# Mutations in a minibinder against riboflavin synthase

The target was riboflavin synthase from Bacteria candidate phyla.

Target sequence: MFSGIVVEVGKIRKVVRKSLIRLEIVSNLDLTIGDSVSVDGVCLTVVKRTKGYFAVEISQDTANRTTLKKISTGKEVNLEPPLRVGDYLSGHFVSGHVDTTSRIIRKRKIDGEFIYTFSIPKGGVDYLIPMGSITIDGISFTVKEVERNYFSVTVIPQTIKSTTIGNKKVGDLVNIEYDLIARYLKQWTSRS

Starting binder: DKELDEFIEELLEEFLKKALKEVEEYKKRGVGGFSSDISEEEIKKILKFLEKEFRKFLKEAFQ

Backbone model:
């Protein structure tokens, strides 16, 4: 489990594409083999740990659902270690199970606020609550506006500076995980 | 484990506080199949359901 608070921006050191995709990621996180780690919001298991980098393996199914399918050497990724007993709760409750991808449609600065607008994936509007939470590339955001085909979030300057989101361009893909509350509410209304 | 159980209850309390706010926002906006006239009794049933689902999630997350 994660909170959607990025701790470190890692760099892809090596990509090997066979039956699984293996990533080597430059990182100073305190990780050991068998630990979970969020990589751009994707929960992956550490399979190798060396001073300076760790490795993870990605199934084709996980790759196909996420931005990691086309990840390349030199790219940066958002990293978060798993929530530990006694940790403070910042952000929201994040599983690390990416639901789908979306695209950045627009980036604006309005009255000192940074506002990013994203496309809504098919069927996704039901999982978006104004003032609710959403996870984008492993980053917890508060939903600002929801329209038929797009939604927006406010991005504070610290998030631009400390995550990969500030380097993303209009048209770029991002990983989306919907809020657990929104998912459970959808389950509730579908039952009744 | 006493420490784990206490942590789970803290997480659940924060989750339910946030869930109540979001249920009220759904009701106010009439989205997600919610009517603006949902009773307090129905809200209690929804929160009980959300608690049950989140407890399952936490048990899997901390196994």
């Amino acid at each position: 489990m994660f909170s959607g608070i990025v701790v470190e921006v890692g760099k892809i050191r090596k990509v090997v594409r066979k039956s699984l995709i293996r990533l080597e990621i430059v990182s100073n996180l305190d990780l050991t083999i068998g630990d979970s780690v969020s990589v751009d919001g994707v929960c992956l298991t550490v399979v190798k740990r060396t001073k300076g980098y760790f490795a993870v393996e990605i199934s084709q199914d996980t790759a196909n659902r996420t931005t990691l399918k086309k990840i390349s050497t030199g790219k940066e990724v958002n990293l978060e270690p798993p929530l530990r007993v006694g940790d403070y709760l910042s952000g929201h409750f994040v599983s690390g199970h990416v639901d789908t991808t979306s695209r950045i449609i627009r980036k604006r600065k309005i009255d000192g606020e940074f506002i990013y607008t994203f496309s809504i994936p098919k069927g996704g509007v039901d999982y978006l609550i104004p003032m609710g939470s959403i996870t984008i590339d492993g980053i917890s955001f508060t939903v600002k506006e929801v329209e038929r085909n797009y939604f927006s979030v406010t991005v504070i300057p610290q998030t631009i500076k400390s995550t990969t989101i500030g380097n993303k361009k209009v048209g770029d893909l991002v990983n989306i995980e919907y809020d657990l509350i929104a998912r459970y509410l959808k389950q509730w209304t579908s039952r009744s | 484990d006493k420490e784990l159980d206490e942590f789970i209850e803290e997480l659940l309390e924060e989750f339910l506080k946030k869930a109540l706010k979001e249920v009220e926002e759904y009701k106010k906006r009439g989205v997600g199949g919610f009517s603006s006239d949902i009773s307090e009794e129905e809200i209690k049933k929804i929160l009980k359901f959300l608690e049950k689902e989140f407890r399952k999630f936490l048990k899997e997350a901390f196994q």

All structures and binding effects were computed rather than measured, and may be mistaken.

## V23N, I46L, L58I, A61M

These mutations were computed to be strongly unfavorable. Binder Val23, Ile46 and Leu58 had rested against target Leu185, Trp188 and Met1, respectively. The variant could not be placed reliably, leaving the cause unclear.

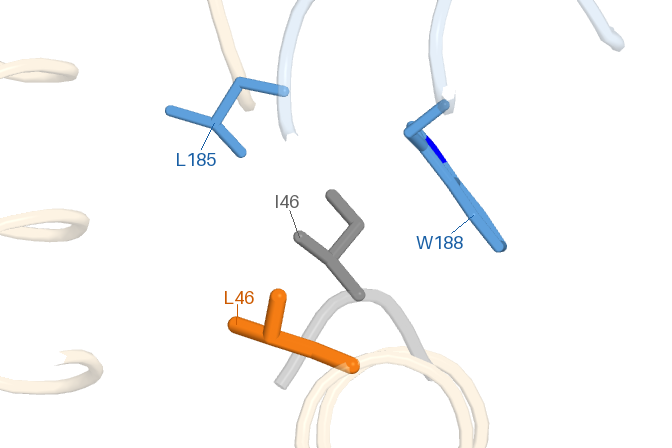
I46L overlaid on the earlier pose near target Leu185 and Trp188, with the old side chain gray, the new orange and target residues blue. In every panel, a dashed line is a polar contact in that particular model; the text goes by what most predictions agree on, which may be fewer bonds.

## F7Y, E14L, R29Y, I38T

The predicted effect was positive, and this variant became the running best. In the binder's first helix, Tyr7 lay along the same target loop as Phe7 but added hydrogen bonds to the backbone of Arg84 and Asp87, plausibly explaining the gain. The other new side chains made little or no contact.

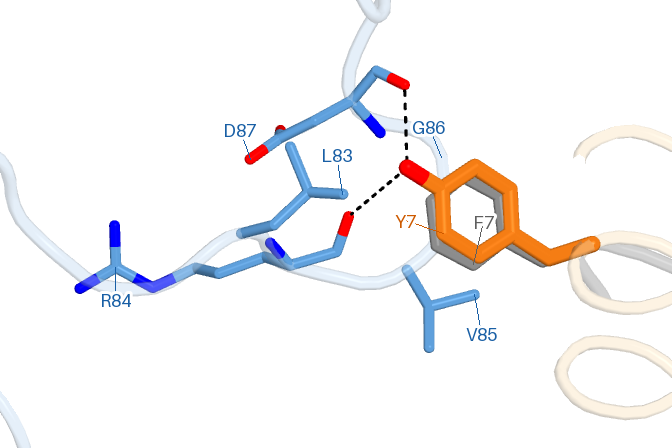
F7Y beside target Leu83 through Asp87.

## Y7Q, L58M

This pair was predicted to be harmful. Binder Gln7 touched only target Val85, losing tyrosine's hydrogen bonds and broad packing, a likely cost. Binder Met58 preserved the contact with target Met1.

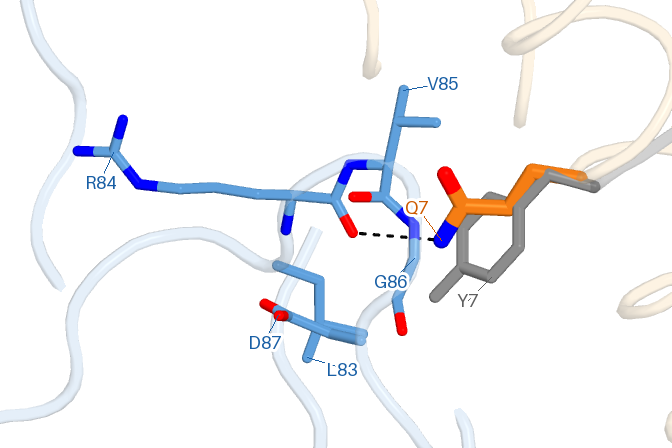
Y7Q beside target Leu83 through Asp87.

## F15Y, F34W, L50K, F54N

The predicted effect was strongly negative, and no dependable complex emerged. Binder Phe15, Leu50 and Phe54 had all packed against target Tyr184, so making them more polar together may have disrupted a hydrophobic cluster.

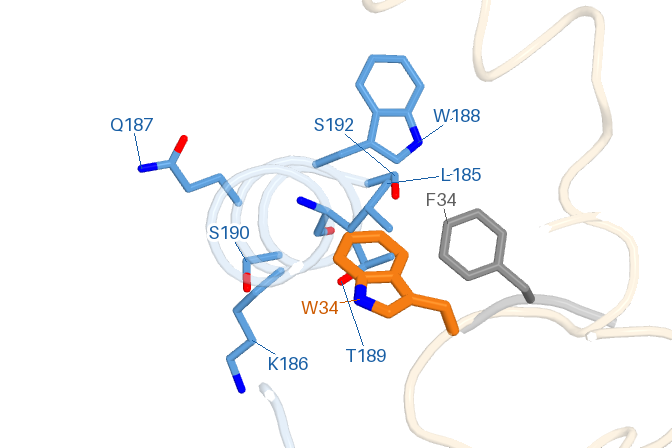
F34W overlaid on the earlier pose near target Leu185, Trp188 and Thr189.

## L11Y, K18L

These substitutions were computed to be highly unfavorable. Binder Tyr11 hydrogen-bonded to the backbone of target Asp87, while binder Tyr7 lost both backbone bonds, suggesting competition for that loop. Binder Leu18 also gave up lysine's hydrogen bond to target Ser133 and salt bridge with Asp179.

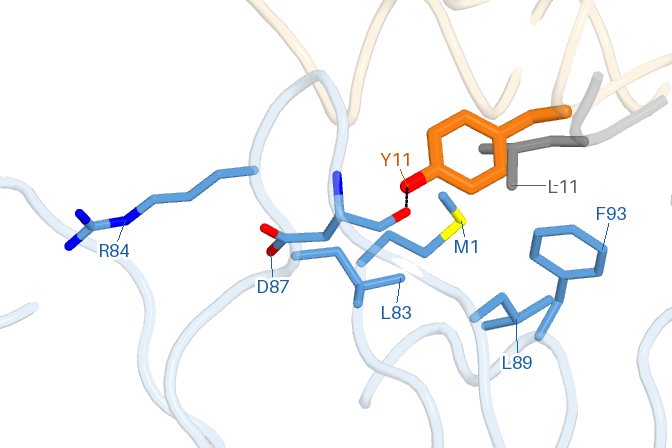
L11Y near target Arg84, Asp87 and Phe93.

## L14Y, I46Y, L58Y, A61P

This variant was predicted to be very harmful, and its placement was uncertain. Tyrosines at binder positions 46 and 58 may have crowded target Trp188 and Met1, and proline could have disturbed the end of the binder's second helix.

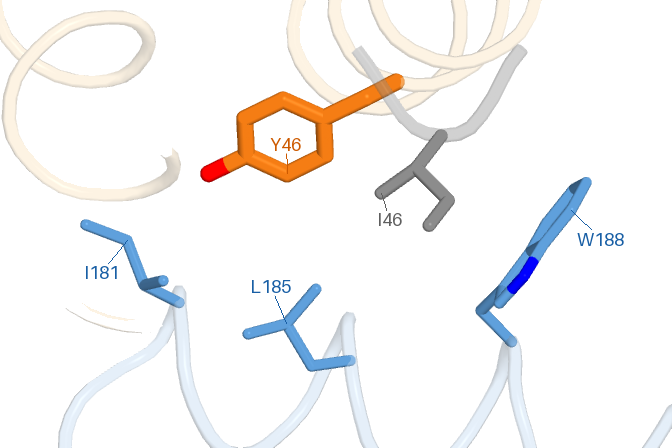
I46Y overlaid on the earlier pose near target Leu185 and Trp188.

## E25L, I46A

The pair was computed to be favorable and became the running best. Binder Leu25 kept the contact with target Ile129 and reached Met131, nonpolar neighbors that probably suited leucine better than glutamate. Binder Ala46 still met target Trp188 despite its smaller size.

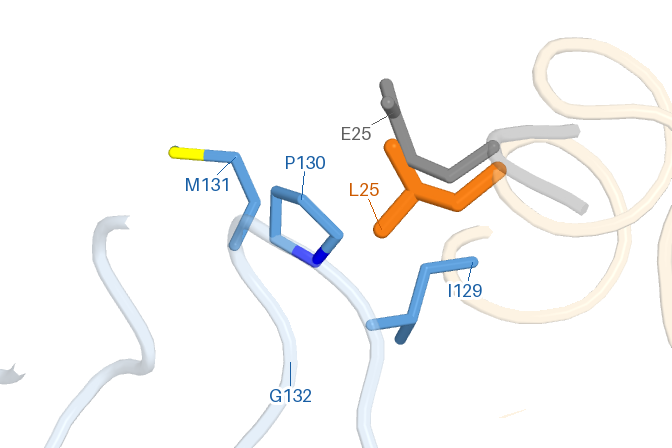
E25L near target Ile129 and Met131.

## E22D, E42P, F54D, L58M

A large negative effect was predicted, with no trustworthy binding arrangement. Binder Asp22 retained a negative charge at a position close to target Asp179, while binder Asp54 put charge where a ring had met target Phe93, Leu180 and Tyr184. Either could have contributed, as could proline in the second helix.

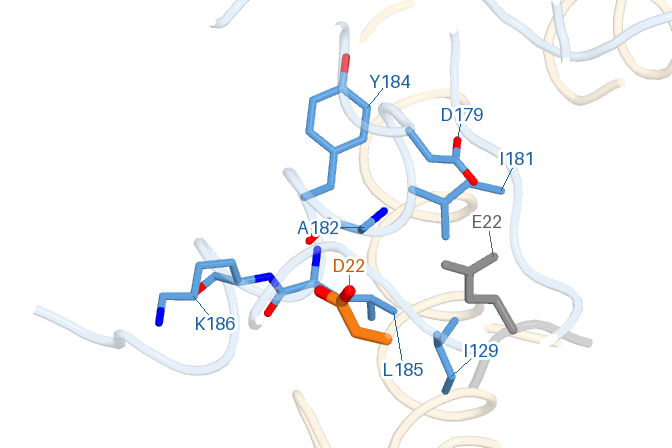
E22D overlaid on the earlier pose near target Asp179 and Ile181.

## E22F, F34L, L58M, A61K

Together these were computed to be unfavorable. Binder Phe22 packed widely, including against target Ile129, Ile181 and Leu185, and binder Lys61 hydrogen-bonded to target His97. However, binder loop residue 34 left target Leu185 and Trp188, and binder Phe54 lost target Leu180 and Tyr184. These losses may have outweighed the gains.

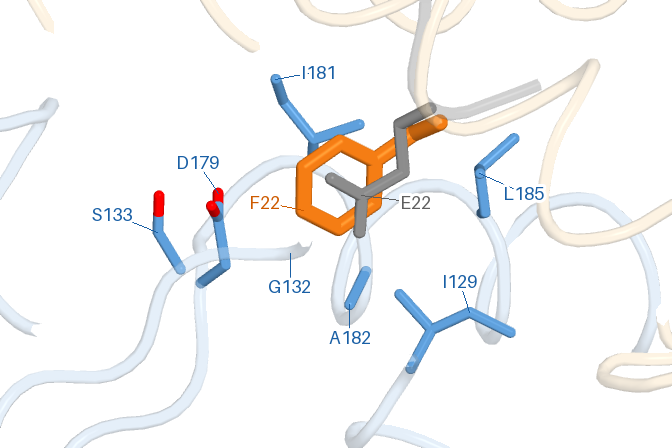
E22F among target Ile129, Asp179, Ile181 and Leu185.

## L14I, E22V, V31M, G32M

These mutations were predicted to be helpful and were carried into the running best. Binder Val22 stayed against target Ile181 while removing the like charge near Asp179. In the binder's loop, Met32 added packing against target Asp126, Leu185 and Lys186, which glycine had lacked. Both were plausible contributors, whereas binder Ile14 touched only target Phe93 and binder Met31 merely grazed the surface.

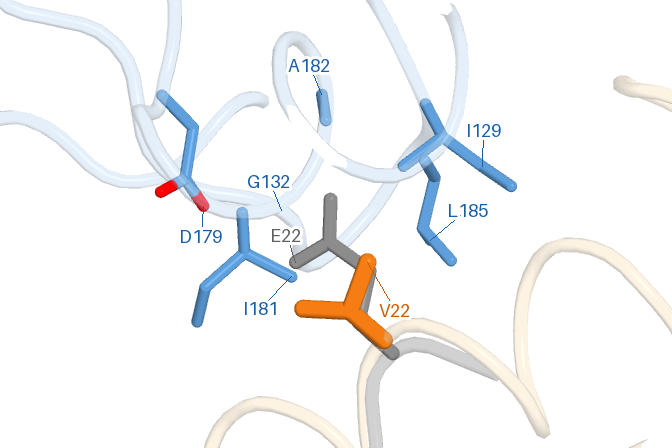
E22V near target Asp179 and Ile181.

## L4T, I8M, K18R, A46P

The combination was predicted to be harmless, but did not replace the running best. Binder Arg18 traded packing on target Phe93 for a hydrogen bond to the Gly91 backbone, perhaps an even exchange. Binder Thr4 settled against target Val85, and binder Pro46 still met target Trp188.

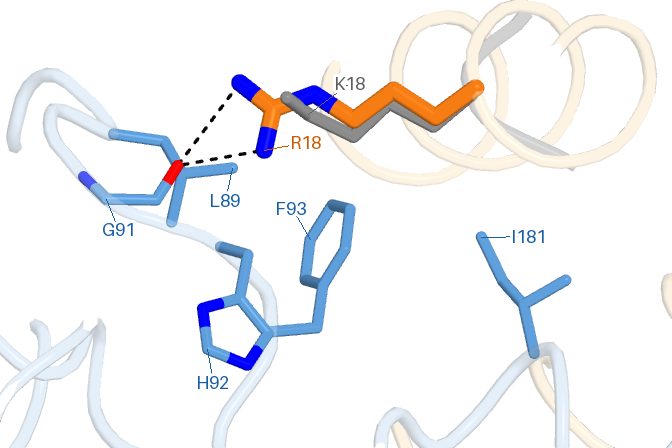
K18R near target Gly91 and Phe93.

## L4T, K17E, V22T, D37E

The predicted effect was neutral, so the running best stood. Binder Thr22, uncharged and shaped like valine, kept the contact with target Ile181. Binder positions 17 and 37 made no lasting target contact before or after.

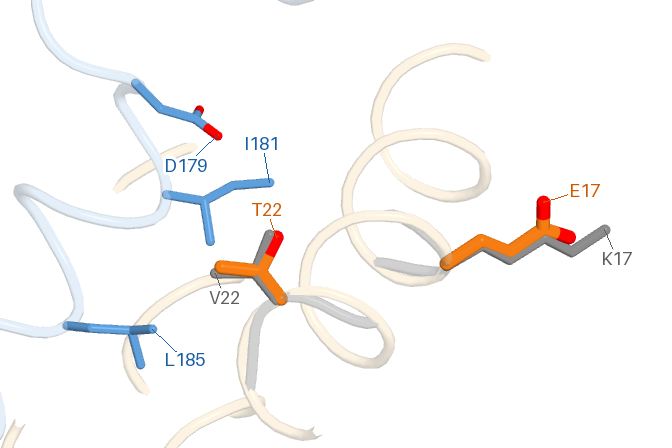
V22T and K17E, with target Asp179, Ile181 and Leu185.

## A19G, M31R, E42V, F49N

These changes were computed to be roughly neutral and were not kept. Binder Asn49 lost phenylalanine's packing on target Gln187 and Arg191 but hydrogen-bonded to Arg191. Binder Arg31 bonded to the backbone of target Val125 and Leu128, while binder Gly19 loosened its hold on target Ile181. The new polar contacts may have offset the lost packing.

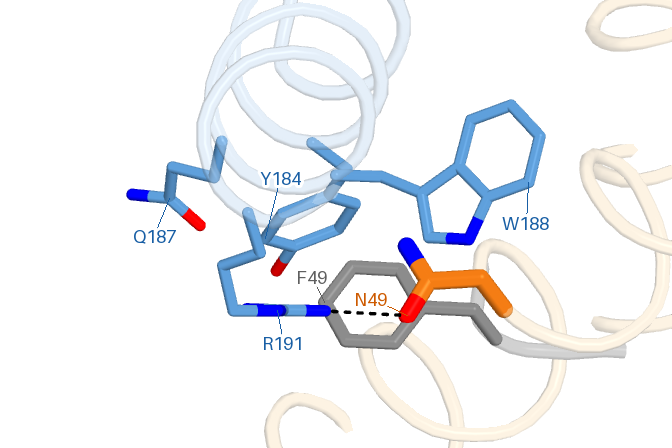
F49N near target Gln187, Trp188 and Arg191.

## L4I, L11M, Y26T, L50D

This variant was predicted to be markedly harmful. Binder Thr26 still touched target Ile129 but lost tyrosine's hydrogen bond to the Asp126 backbone and its packing on Ala182 and Leu185. Binder Asp50 also lost target Leu185 and brought charge to a nonpolar surface, probably compounding the damage.

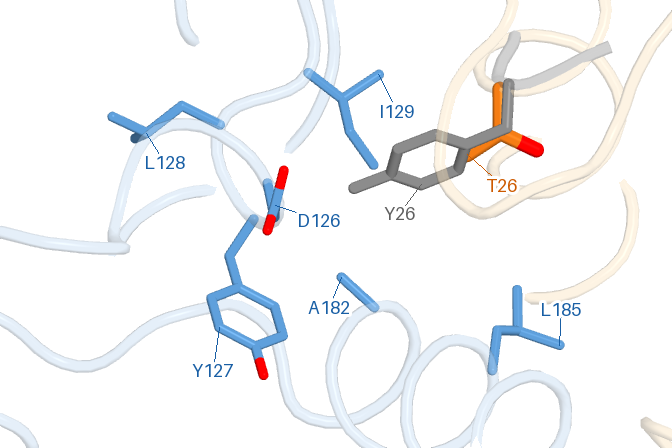
Y26T near target Asp126, Ile129 and Leu185.

## E3K, V23W, Y26Q, L50V

The predicted effect was negative. Binder Gln26, like threonine, retained only target Ile129, and the bulky binder Trp23 scarcely touched target Leu185. Binder Val50 kept leucine's partners, so the changes in the first helix seemed the likelier cause.

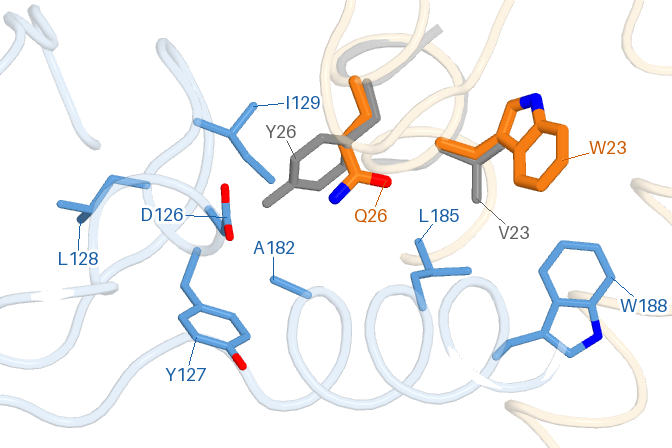
Y26Q and V23W near target Asp126, Ile129 and Leu185.

## E3Q, L4M, L25I, F54Q

These mutations were predicted to be harmless, leaving the running best unchanged. Binder Gln54 lost target Phe93 but packed against and hydrogen-bonded to Tyr184, suggesting that a ring was not essential there. Binder Ile25 kept target Ile129 and exchanged Met131 for Pro130.

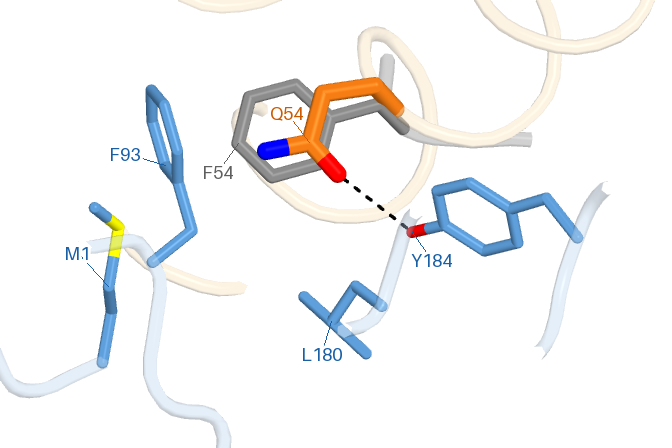
F54Q near target Phe93 and Tyr184.

## E3L, Y7I, M32F, F54Y

The set was computed to be strongly unfavorable. Binder Ile7, like glutamine earlier, held only target Val85 and lost the backbone hydrogen bonds, a probable cause. Binder Phe32 exchanged target Leu185 for Thr189, and binder Tyr26 lost its bond to target Asp126. Binder Tyr54 kept phenylalanine's partners.

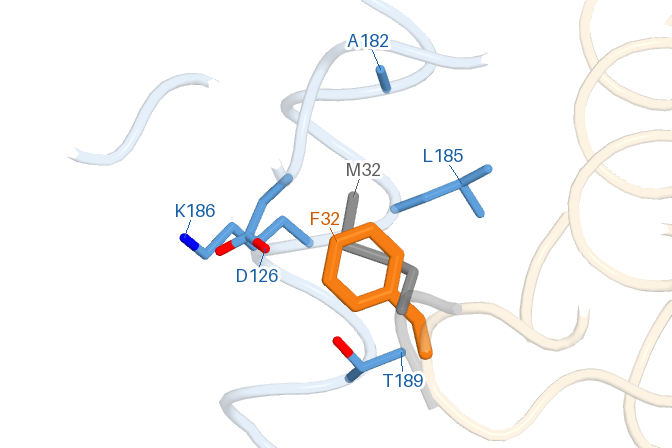
M32F near target Asp126, Leu185, Lys186 and Thr189.

## The overall best design

The best design carried F7Y, E14I, E22V, E25L, R29Y, V31M, G32M, I38T and I46A. It was predicted to be far better than the starting binder, with a confidently modelled interface.

Final binder: DKELDEYIEELLEIFLKKALKVVELYKKYGMMGFSSDTSEEEIKKALKFLEKEFRKFLKEAFQ

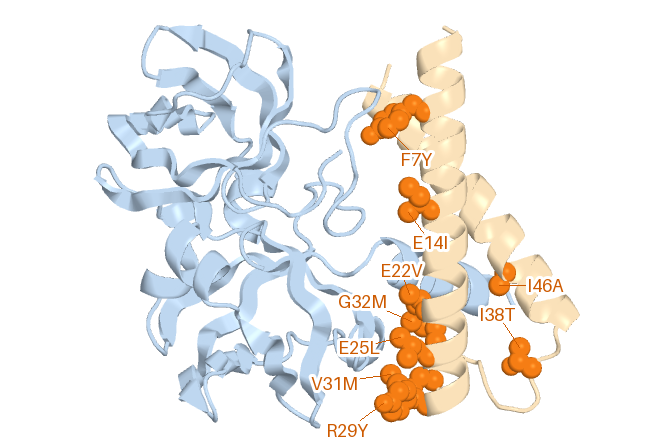
The final complex, with the target pale blue, the binder pale orange and side chains differing from the start as orange spheres.

## What the predictions favored

The predictions favored a largely hydrophobic binder face with tyrosines at positions 7 and 26. Tyr7 bonded to the backbone of target Arg84 and Asp87, and Tyr26 to that of target Asp126, each also packing with its ring. Every variant replacing either tyrosine fared worse, although mutations always came in groups and individual effects remained inferences.

Between these anchors, binder Leu11, Phe15 and Leu50 covered the nonpolar surface of target Phe93, Ile181, Tyr184 and Leu185, while binder Phe57 and Leu58 covered target Met1. The better designs had a small uncharged residue at binder position 22, an aliphatic one at 25, methionine at 32 and a compact side chain at 46, facing target Trp188. Neutral polar residues were tolerated at binder positions 49 and 54 in variants where they formed hydrogen bonds.

The predictions argued against negative charge near target Asp179, charged residues at binder positions 50 or 54, replacement of binder Leu58, and a tyrosine at position 11 that might displace Tyr7 from the target loop.